Q: The target is siroheme decarboxylase from Thermodesulfobium: MSNEKKIKLTEVEEALLEKIQHNFPIVEKPFDELGAQLGISPEMTIELLKKLKSEGIIRLIGGVFDPRKLGFKGTLIGLKVDKNHIDRIVEKINECHGVSHNYLRDHEYNLWFTLIMPSKEEINAFIEELRKEDGVISLIELPAKRIFKIDVRFKIKD

The starting minibinder is: QSYTEEEAEREFRRLMRKFRRAVRNGDEEASEDAYMDMMVLVENNPHLFELFVEEMLKVAEEQ

This is the structural model for those sequences.
């Protein structure tokens, strides 16, 4: 069984997730407010949140969305970018909705970012697009699984 | 979800130990779980990103 198994959600569960992702109410009775927004009782709202939490779809009531339970894939990317192209490559990376933060360092692999996308195919497509960009000299991927395809003999020095 | 910097670093190191154990044991599900937990933590605590990079590079060298 692949780790990519997805959980099917009801329409109300999808609506609930969307609201807590973007606009969890910071009020005295947040479940009354969420329930009212969804057209359900606060008891039902709490039961749905408990179900989603027990299934691992949400981790915290405070609106933290767990992307892996909906089939999202994540990876860590390091780029060796020619110094004259850094700003343009940063702009291109920031256009991707799967990238939330990036990190520049004074090192050979000088631009790092996380990539969380709905599928491995989309991750791979973005990686291949980046490999073709002028100024991207090299790209390494440090995924969740054993890394056997990168040359670990290159020296990452600070 | 709202950690101090010290609380976030402690949680990151707990997850990193969990990740290293899962990788060592060949437990791909547990390693993916810990990895994604670390990515979410770092997304919410950007000061940890350099630490995440450094720790993942160490794991890659150990493989």
């Amino acid at each position: 069984m692949s780790n990519e198994k997805k959980i099917k959600l009801t329409e109300v569960e999808e609506a609930l997730l969307e609201k807590i992702q973007h606009n969890f109410p910071i009020v005295e009775k947040p479940f009354d407010e969420l329930g009212a927004q969804l057209g359900i009782s606060p008891e039902m709202t709490i039961e749905l949140l408990k179900k989603l939490k027990s299934e691992g779809i949400i981790r915290l009531i405070g609106g933290v969305f767990d992307p892996r339970k909906l089939g999202f894939k994540g990876t860590l990317i390091g780029l060796k970018v020619d110094k004259n192209h850094i700003d343009r490559i940063v702009e291109k990376i920031n256009e991707c909705h799967g990238v939330s933060h990036n990190y520049l360092r004074d090192h050979e692999y000088n631009l790092w970012f996380t990539l969380i996308m709905p599928s491995k195919e989309e991750i791979n497509a973005f990686i291949e697009e980046l490999r073709k960009e002028d100024g991207v000299i090299s790209l390494i991927e440090l995924p969740a699984k054993r890394i056997f395809k990168i040359d670990v003999r290159f020296k990452i020095k600070d | 979800q709202s950690y101090t910097e010290e609380e976030a670093e402690r949680e990151f190191r707990r997850l990193m130990r969990k990740f290293r154990r899962a990788v060592r044991n060949g437990d791909e599900e547990a390693s993916e779980d810990a990895y994604m937990d670390m990515m979410v933590l770092v997304e919410n605590n950007p000061h940890l990103f350099e630490l995440f990079v450094e720790e993942m590079l160490k794991v890659a060298e150990e493989q």

A: Nothing here was measured, as the structures and outcomes alike come from computational prediction.

Q: Does tyrosine in place of the binder's Phe52 make it stickier to the target?

A: No, it is predicted to be less sticky, so the starting sequence remains the working design. Either ring, on the binder's third helix, rests against target Leu76. Tyrosine adds a hydroxyl that finds no hydrogen bond with the target, probably a poor bargain beside a greasy leucine.

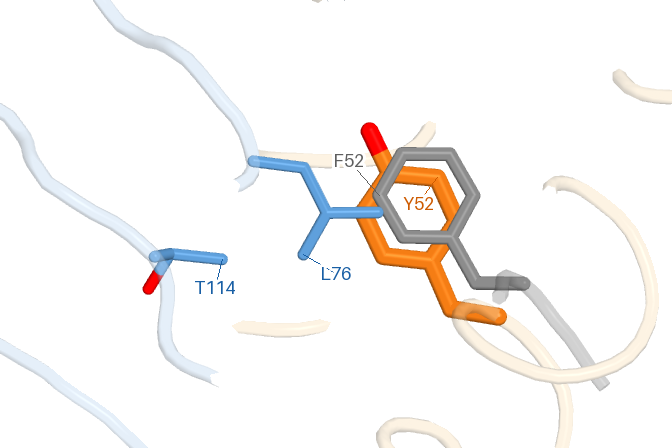
Tyrosine in place of Phe52 near target Leu76 and Thr114, with the old side chain gray, the new one orange and target residues blue. Each close-up shows one of several predicted models, with close polar atoms joined by dashes; the description keeps to bonds found in a majority of the models.

Q: Does serine in place of Glu43 strengthen or weaken the complex?

A: Neither, in the prediction, and Glu43 stays. This second-helix position loses its hydrogen bond to target Ser100 but keeps a backbone hydrogen bond with target His101. The long acidic side chain appears dispensable.

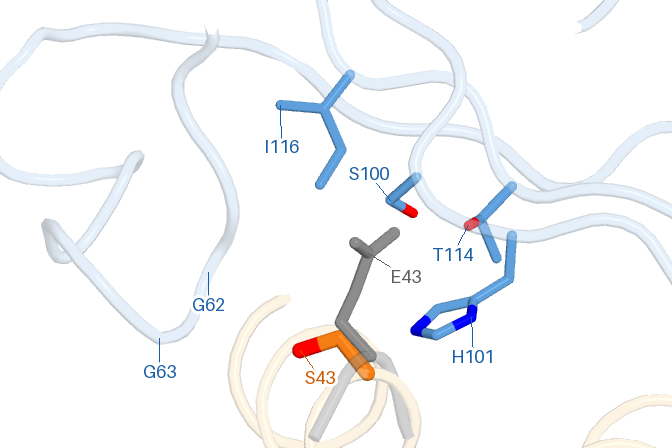
Serine in place of Glu43, with target Ser100 and His101.

Q: Would leucine in place of Asp33, valine in place of Glu50 and Gln63, and methionine in place of Ala60 be a step backward?

A: Yes, predicted binding worsens, and the edits are dropped. Leucine gives up Asp33's salt bridge and backbone hydrogen bond with target Arg68. Val50 still leans on target Tyr103 but cannot hydrogen bond to it, while positions 60 and 63 offer little contact before or after. The lost polar pairings are plausible causes, though neither is isolated.

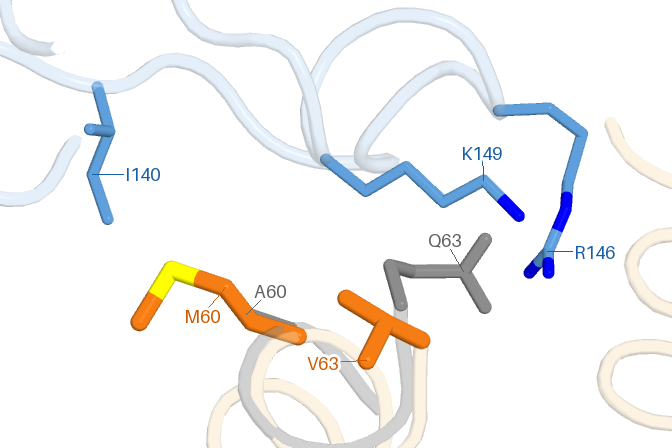
Valine in place of Gln63 and methionine in place of Ala60 near target Ile140 and Arg146, with the old binder laid onto the new pose.

Q: Does methionine in place of Phe49 make the binder stickier?

A: Yes, stickier by prediction, and this becomes the working design. On the third helix, methionine keeps the ring's contacts with target Tyr103, Trp112, Phe113 and Thr114, while letting go of Leu76, His101 and Asn102. Binder Phe52 now reaches target Thr114, and Phe19 and Tyr35 shift from target Ala144 toward Pro143 and Leu142. A flexible side chain may let the helices settle better than a rigid ring does.

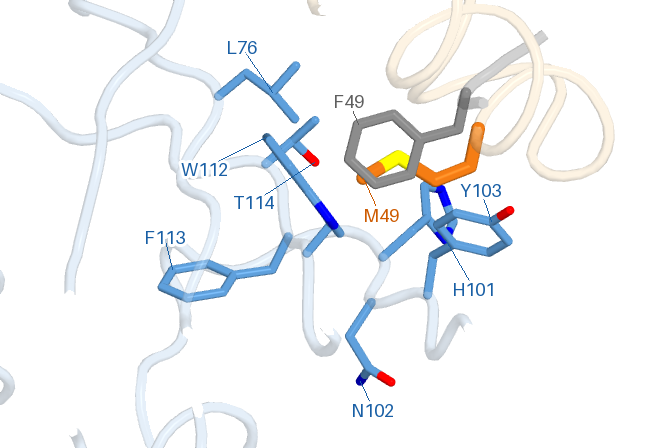
Methionine in place of Phe49, among target Leu76, Tyr103, Trp112, Phe113 and Thr114.

Q: What happens to the complex with glutamate in place of Asp33, histidine in place of Met39 and leucine in place of Glu50?

A: It is predicted to weaken greatly, so none is kept. Glu33 retains the charge yet loses the salt bridge to target Arg68. His39 trades target Ile116 for Leu76, putting a polar ring where a nonpolar chain lay. Leu50 touches target Tyr103 as before. The first two edits look suspect, but their shares cannot be separated.

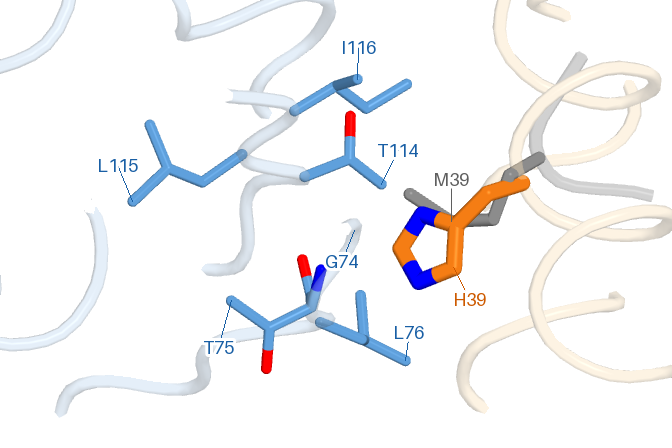
Histidine in place of Met39, with target Gly74, Thr75, Leu76, Thr114 and Ile116.

Q: Is glutamate in place of Met36 a step backward?

A: Yes, modelled binding worsens, and Met36 stays. From the second helix, methionine spreads over target Pro67, Arg68 and Gly74. Glutamate touches only Arg68 and forms no salt bridge with it. Covering this patch seems to matter more than offering an opposite charge.

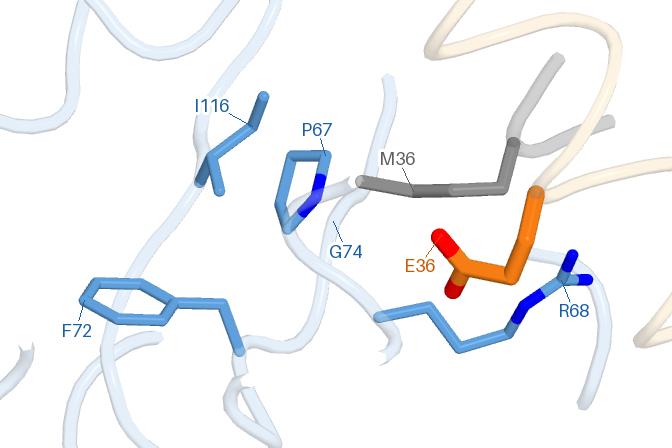
Glutamate in place of Met36, beside target Pro67, Arg68 and Gly74.

Q: Do arginine in place of Glu43, proline in place of Val53 and asparagine in place of Met56 make the binder stickier?

A: No, it is expected to be far less sticky, and the set is discarded. No reliable bound arrangement emerges, so the new contacts are unknown. Val53 and Met56 normally cover target Leu76, Tyr103, Trp112, Leu142 and Pro143. Proline could disrupt the third helix, asparagine removes nonpolar surface, and arginine reverses the charge near target His101; any might contribute.

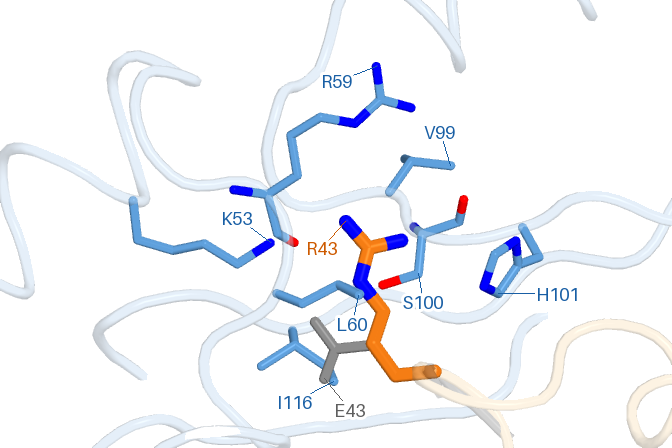
Arginine in place of Glu43 near target Ser100 and His101, with the variant laid onto the earlier design's pose.

Q: Do leucine in place of Met36, alanine in place of Val42 and tyrosine in place of Pro46 strengthen or weaken the complex?

A: They weaken it sharply in the model and are set aside. Leu36 keeps target Arg68 but loses Pro67 and Gly74, as glutamate did, hinting that methionine's shape matters. Ala42 gives up a faint touch on target His101. Tyr46 gains a hydrogen bond to that histidine and contact with target Tyr103, but binder Glu43 loses its backbone bond to the same histidine.

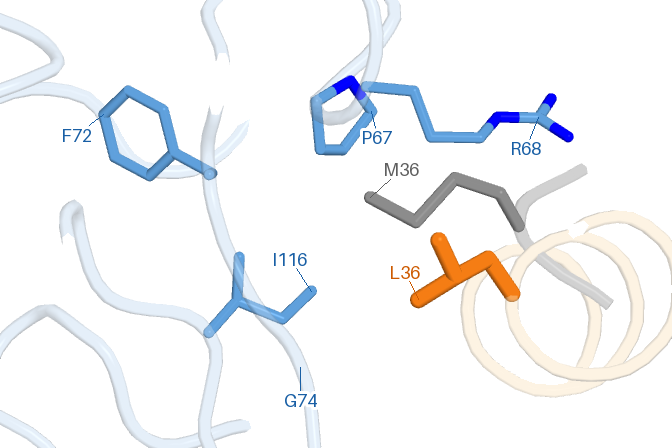
Leucine in place of Met36, with target Pro67, Arg68 and Gly74.

Q: Would isoleucine in place of Val53 set the binder back?

A: No, the prediction is more like standing still, and Val53 remains. Isoleucine keeps target Leu76, Tyr103 and Trp112 and extends to Arg105. Binder Glu50 also gains a hydrogen bond to target Tyr103 and a salt bridge to Arg105. Why these additions bring no benefit is unclear.

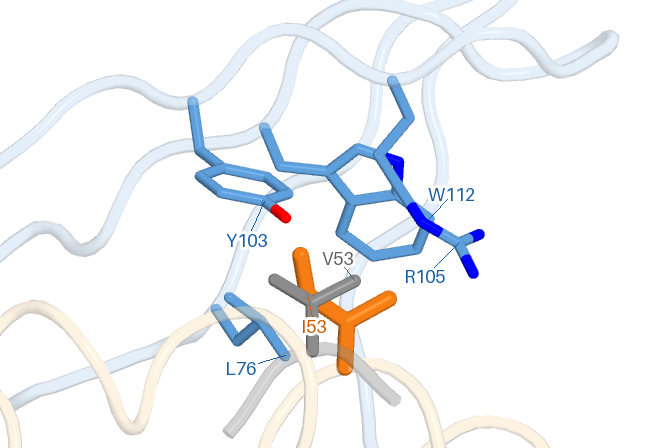
Isoleucine in place of Val53, among target Leu76, Tyr103, Arg105 and Trp112.

Q: Is the binder stickier with phenylalanine in place of Tyr35, tyrosine in place of Phe52, histidine in place of Glu54 and leucine in place of Ala60?

A: No, it is computed to be much less sticky, and all are dropped. Phe35 keeps the ring's packing but, lacking a hydroxyl, loses the hydrogen bonds to the backbone of target Leu76 and Leu142. Tyr52, already unfavorable alone, loses target Thr114. Positions 54 and 60 are marginal either way. The missing hydrogen bonds may compound the cost of Tyr52.

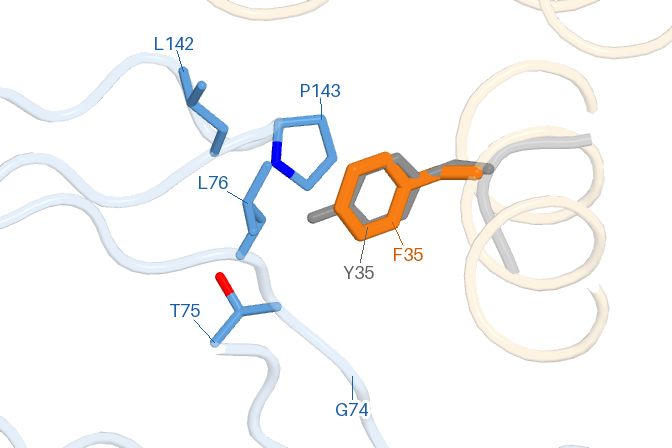
Phenylalanine in place of Tyr35, with target Thr75, Leu76, Leu142 and Pro143.

Q: Do histidine in place of Tyr35, isoleucine in place of Met39 and methionine in place of Val40 strengthen or weaken the complex?

A: They are predicted to strengthen it, and all three second-helix edits enter the working design. His35 lies against target Thr75 and Pro143 and keeps the hydrogen bond to Leu142's backbone, though not Leu76's. Ile39 preserves contact with target Gly74, Thr75, Thr114 and Ile116, and Met40 meets target Pro67 as valine did. Binder Met36 also reaches target Ile116. The fit may be snugger, but no single edit can take the credit.

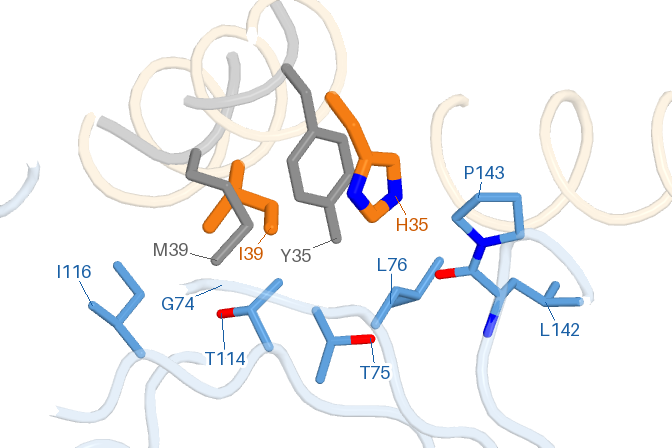
Histidine in place of Tyr35 and isoleucine in place of Met39, with target Thr75, Thr114, Ile116, Leu142 and Pro143.

Q: Would glutamine in place of Glu28 and Met56, alanine in place of Asn44 and tyrosine in place of Phe52 be a step backward?

A: Yes, predicted binding worsens greatly, and the working design stands. The binder has no dependable placement on the target. Glu28 and Asn44 had little contact to lose, whereas Phe52 and Met56 together covered target Leu76, Thr114, Leu142 and Pro143. Making both more polar is the likelier problem.

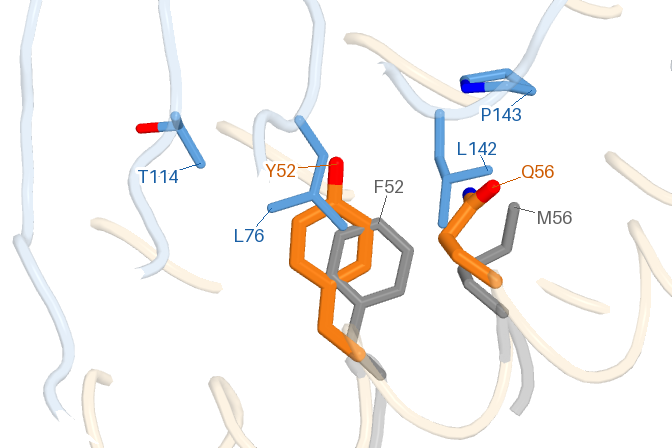
Glutamine in place of Met56 and tyrosine in place of Phe52, with target Leu76, Thr114, Leu142 and Pro143.

Q: Do glutamine in place of Met40, alanine in place of Glu43 and isoleucine in place of Asn44 add stickiness?

A: No, the model makes it less sticky, so they are not kept. Gln40 stays on target Pro67 and adds a hydrogen bond to Phe65's backbone, while Ile44 remains peripheral. Ala43 only grazes target Ser100 and loses His101, and binder His35 loses its bond to target Leu142. These losses may outweigh the new bond.

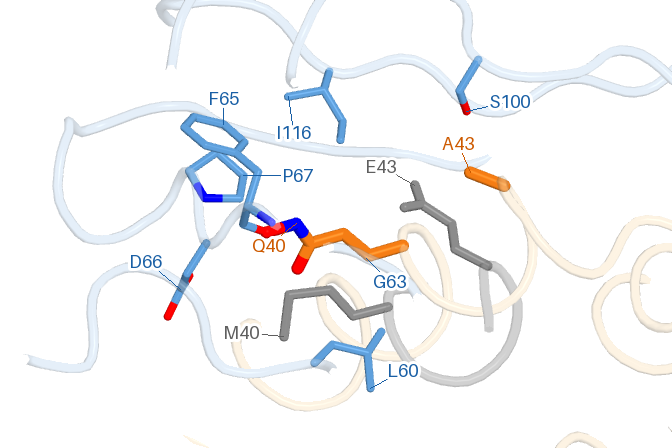
Glutamine in place of Met40 and alanine in place of Glu43, with target Phe65, Pro67 and Ser100.

Q: Does methionine in place of Phe19 strengthen or weaken the complex?

A: It weakens the predicted complex, and Phe19 stays. Both side chains reach from the first helix to target Pro143, so the contacts do not explain the difference. Aromatic rings often sit well against proline, which might be the advantage here.

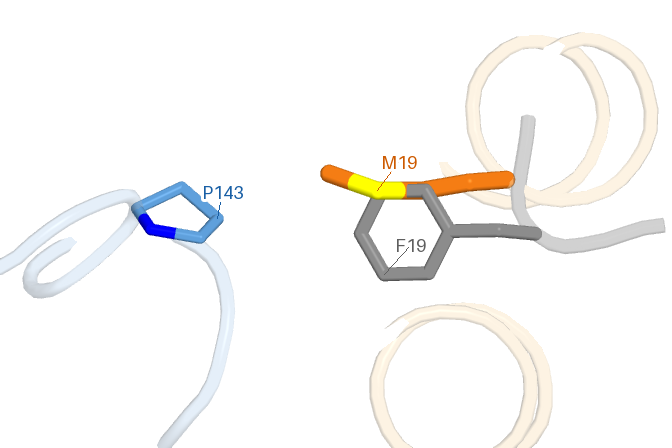
Methionine in place of Phe19, beside target Pro143.

Q: Would aspartate in place of Glu29 and Glu54, arginine in place of Asn44 and isoleucine in place of Val53 be a step backward?

A: No, a predicted step forward, and all four join the working design. Asp54 forms a salt bridge with target Arg105, which glutamate only brushed. Ile53 reaches that arginine too, and binder Glu50 bonds with target Tyr103 and Arg105. Asp29 and Arg44 make no lasting target contact. Since Ile53 alone changed little earlier, the Asp54 bridge is a tempting explanation, but it is not isolated.

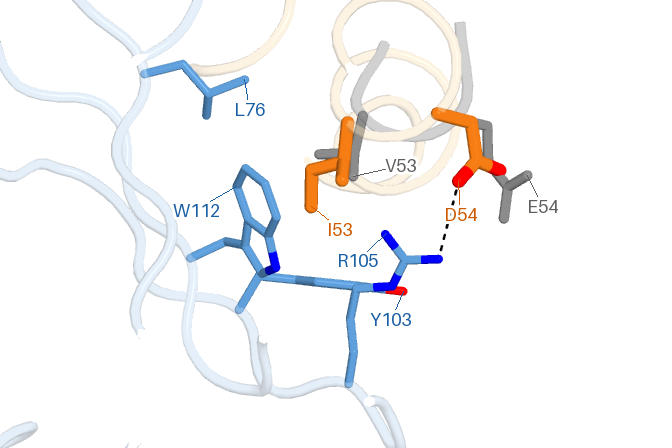
Isoleucine in place of Val53 and aspartate in place of Glu54, with target Tyr103, Arg105 and Trp112.

Q: Does histidine in place of Ile39 make the binder stickier?

A: No, far less sticky in the prediction, so Ile39 remains. Histidine gains a hydrogen bond to the backbone of target Thr75 but loses Ile116, as it did before. Binder Met36 also slips off target Gly74, and Glu43 loses its bond to target Ser100. This lone edit suggests that a polar ring fits the site poorly, even with a bonding partner.

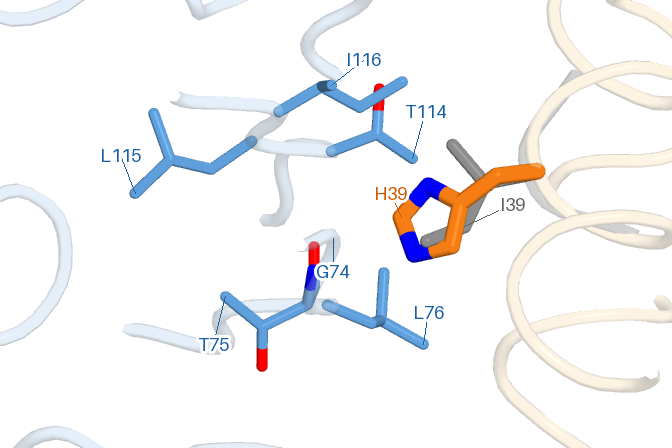
Histidine in place of Ile39, with target Gly74, Thr75, Thr114 and Ile116.

Q: Do tyrosine in place of His35, aspartate in place of Glu43 and glutamine in place of Arg44 strengthen or weaken the complex?

A: They weaken it, as modelled, and are dropped. Tyr35 hydrogen bonds to target Thr75 and the backbone of Leu76 and Leu142. Asp43 keeps glutamate's hydrogen bonds with less packing, and Gln44 stays clear of the target. Meanwhile binder Met36, Met49 and Met56 lose target Gly74, Trp112 and Pro143, respectively. The larger ring may gain its bonds at the expense of packing elsewhere.

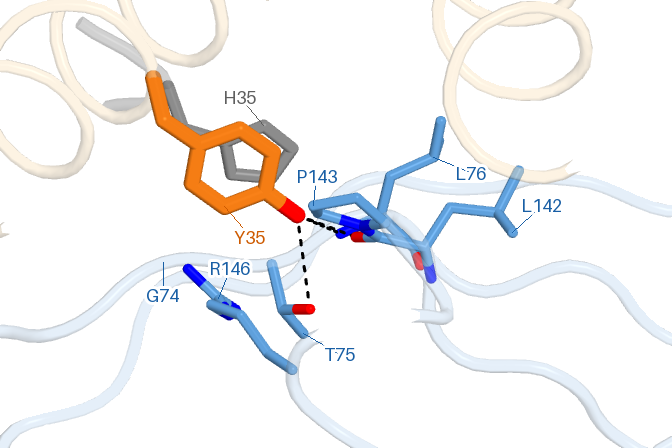
Tyrosine in place of His35, with target Thr75, Leu76, Leu142 and Pro143.

Q: Is aspartate in place of Glu43, by itself, a step backward?

A: No, predicted binding holds about level, and Glu43 is retained. Aspartate hydrogen bonds to target Ser100 and His101, so the shorter acid seems adequate. The previous design's decline therefore probably involves Tyr35, Gln44 or the combination.

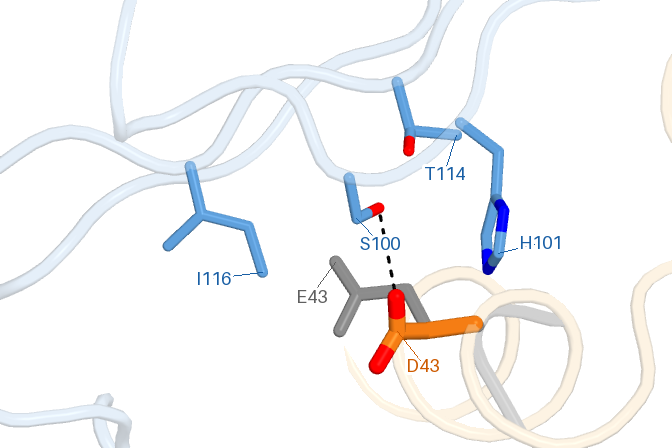
Aspartate in place of Glu43, with target Ser100 and His101.

Q: Do glycine in place of Gln1, phenylalanine in place of Glu43 and isoleucine in place of Asp54 make the binder stickier?

A: No, it is expected to be less sticky, and none is adopted. Gly1 gives up only a glancing contact with target Val64. Phe43 rests on target Ser100 but loses the hydrogen bonds there and at His101, and Ile54 forfeits the salt bridge to target Arg105. Either nonpolar replacement could be responsible.

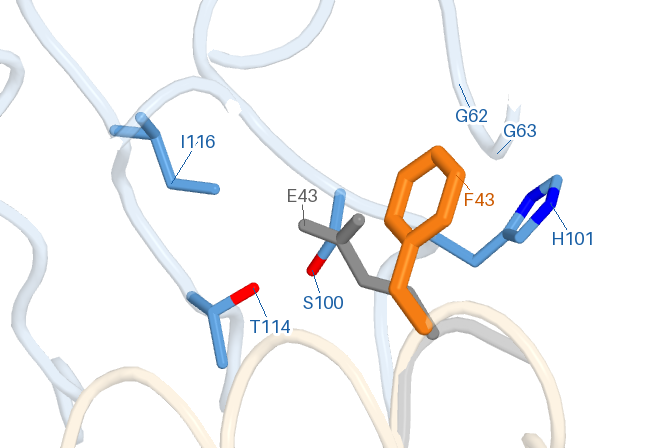
Phenylalanine in place of Glu43, near target Ser100 and His101.

Q: Which design comes out best?

A: The working design carrying Asp29, His35, Ile39, Met40, Arg44, Met49, Ile53 and Asp54, which is predicted to bind far better than the start: QSYTEEEAEREFRRLMRKFRRAVRNGDEDASEDAHMDMIMLVERNPHLMELFIDEMLKVAEEQ

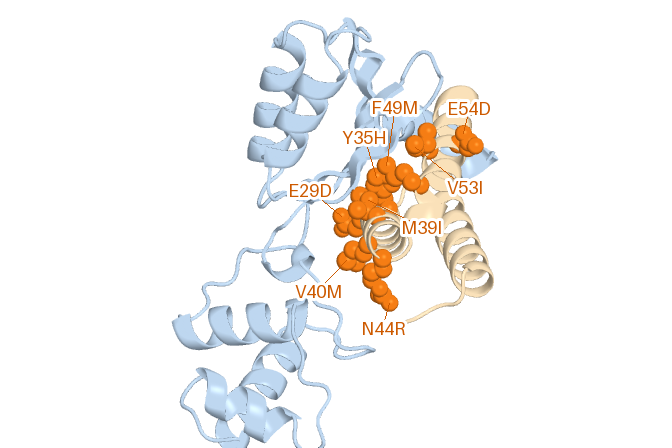
The whole final complex, with the target pale blue, the binder pale orange and side chains that differ from the start as orange spheres.

Q: What does this target want from a binder?

A: The predictions favor nonpolar side chains on the second and third helices, laid across the target's strands. Binder Ile39 covers target Gly74, Thr75, Thr114 and Ile116, flanked by Met36, with Met40 on target Pro67. Methionine suits position 49, against target Tyr103 and Trp112, and valine or isoleucine suits position 53. Binder Phe52, Met56 and Leu57 cover target Leu76 and Leu142, while Phe19 and His35 meet target Pro143.

Around this core, the favored design pairs acids with arginines: binder Asp33 and Asp37 with target Arg68, and binder Glu50 and Asp54 with target Arg105. Position 43 accepts glutamate, aspartate or serine near target Ser100 and His101.

The predictions most clearly disfavor histidine at 39, glutamate at 36, tyrosine at 52 and methionine at 19. Combined edits also caution against polar residues at 56, proline at 53 and removing those acids. Extra hydrogen bonds do not appear to repay lost nonpolar packing.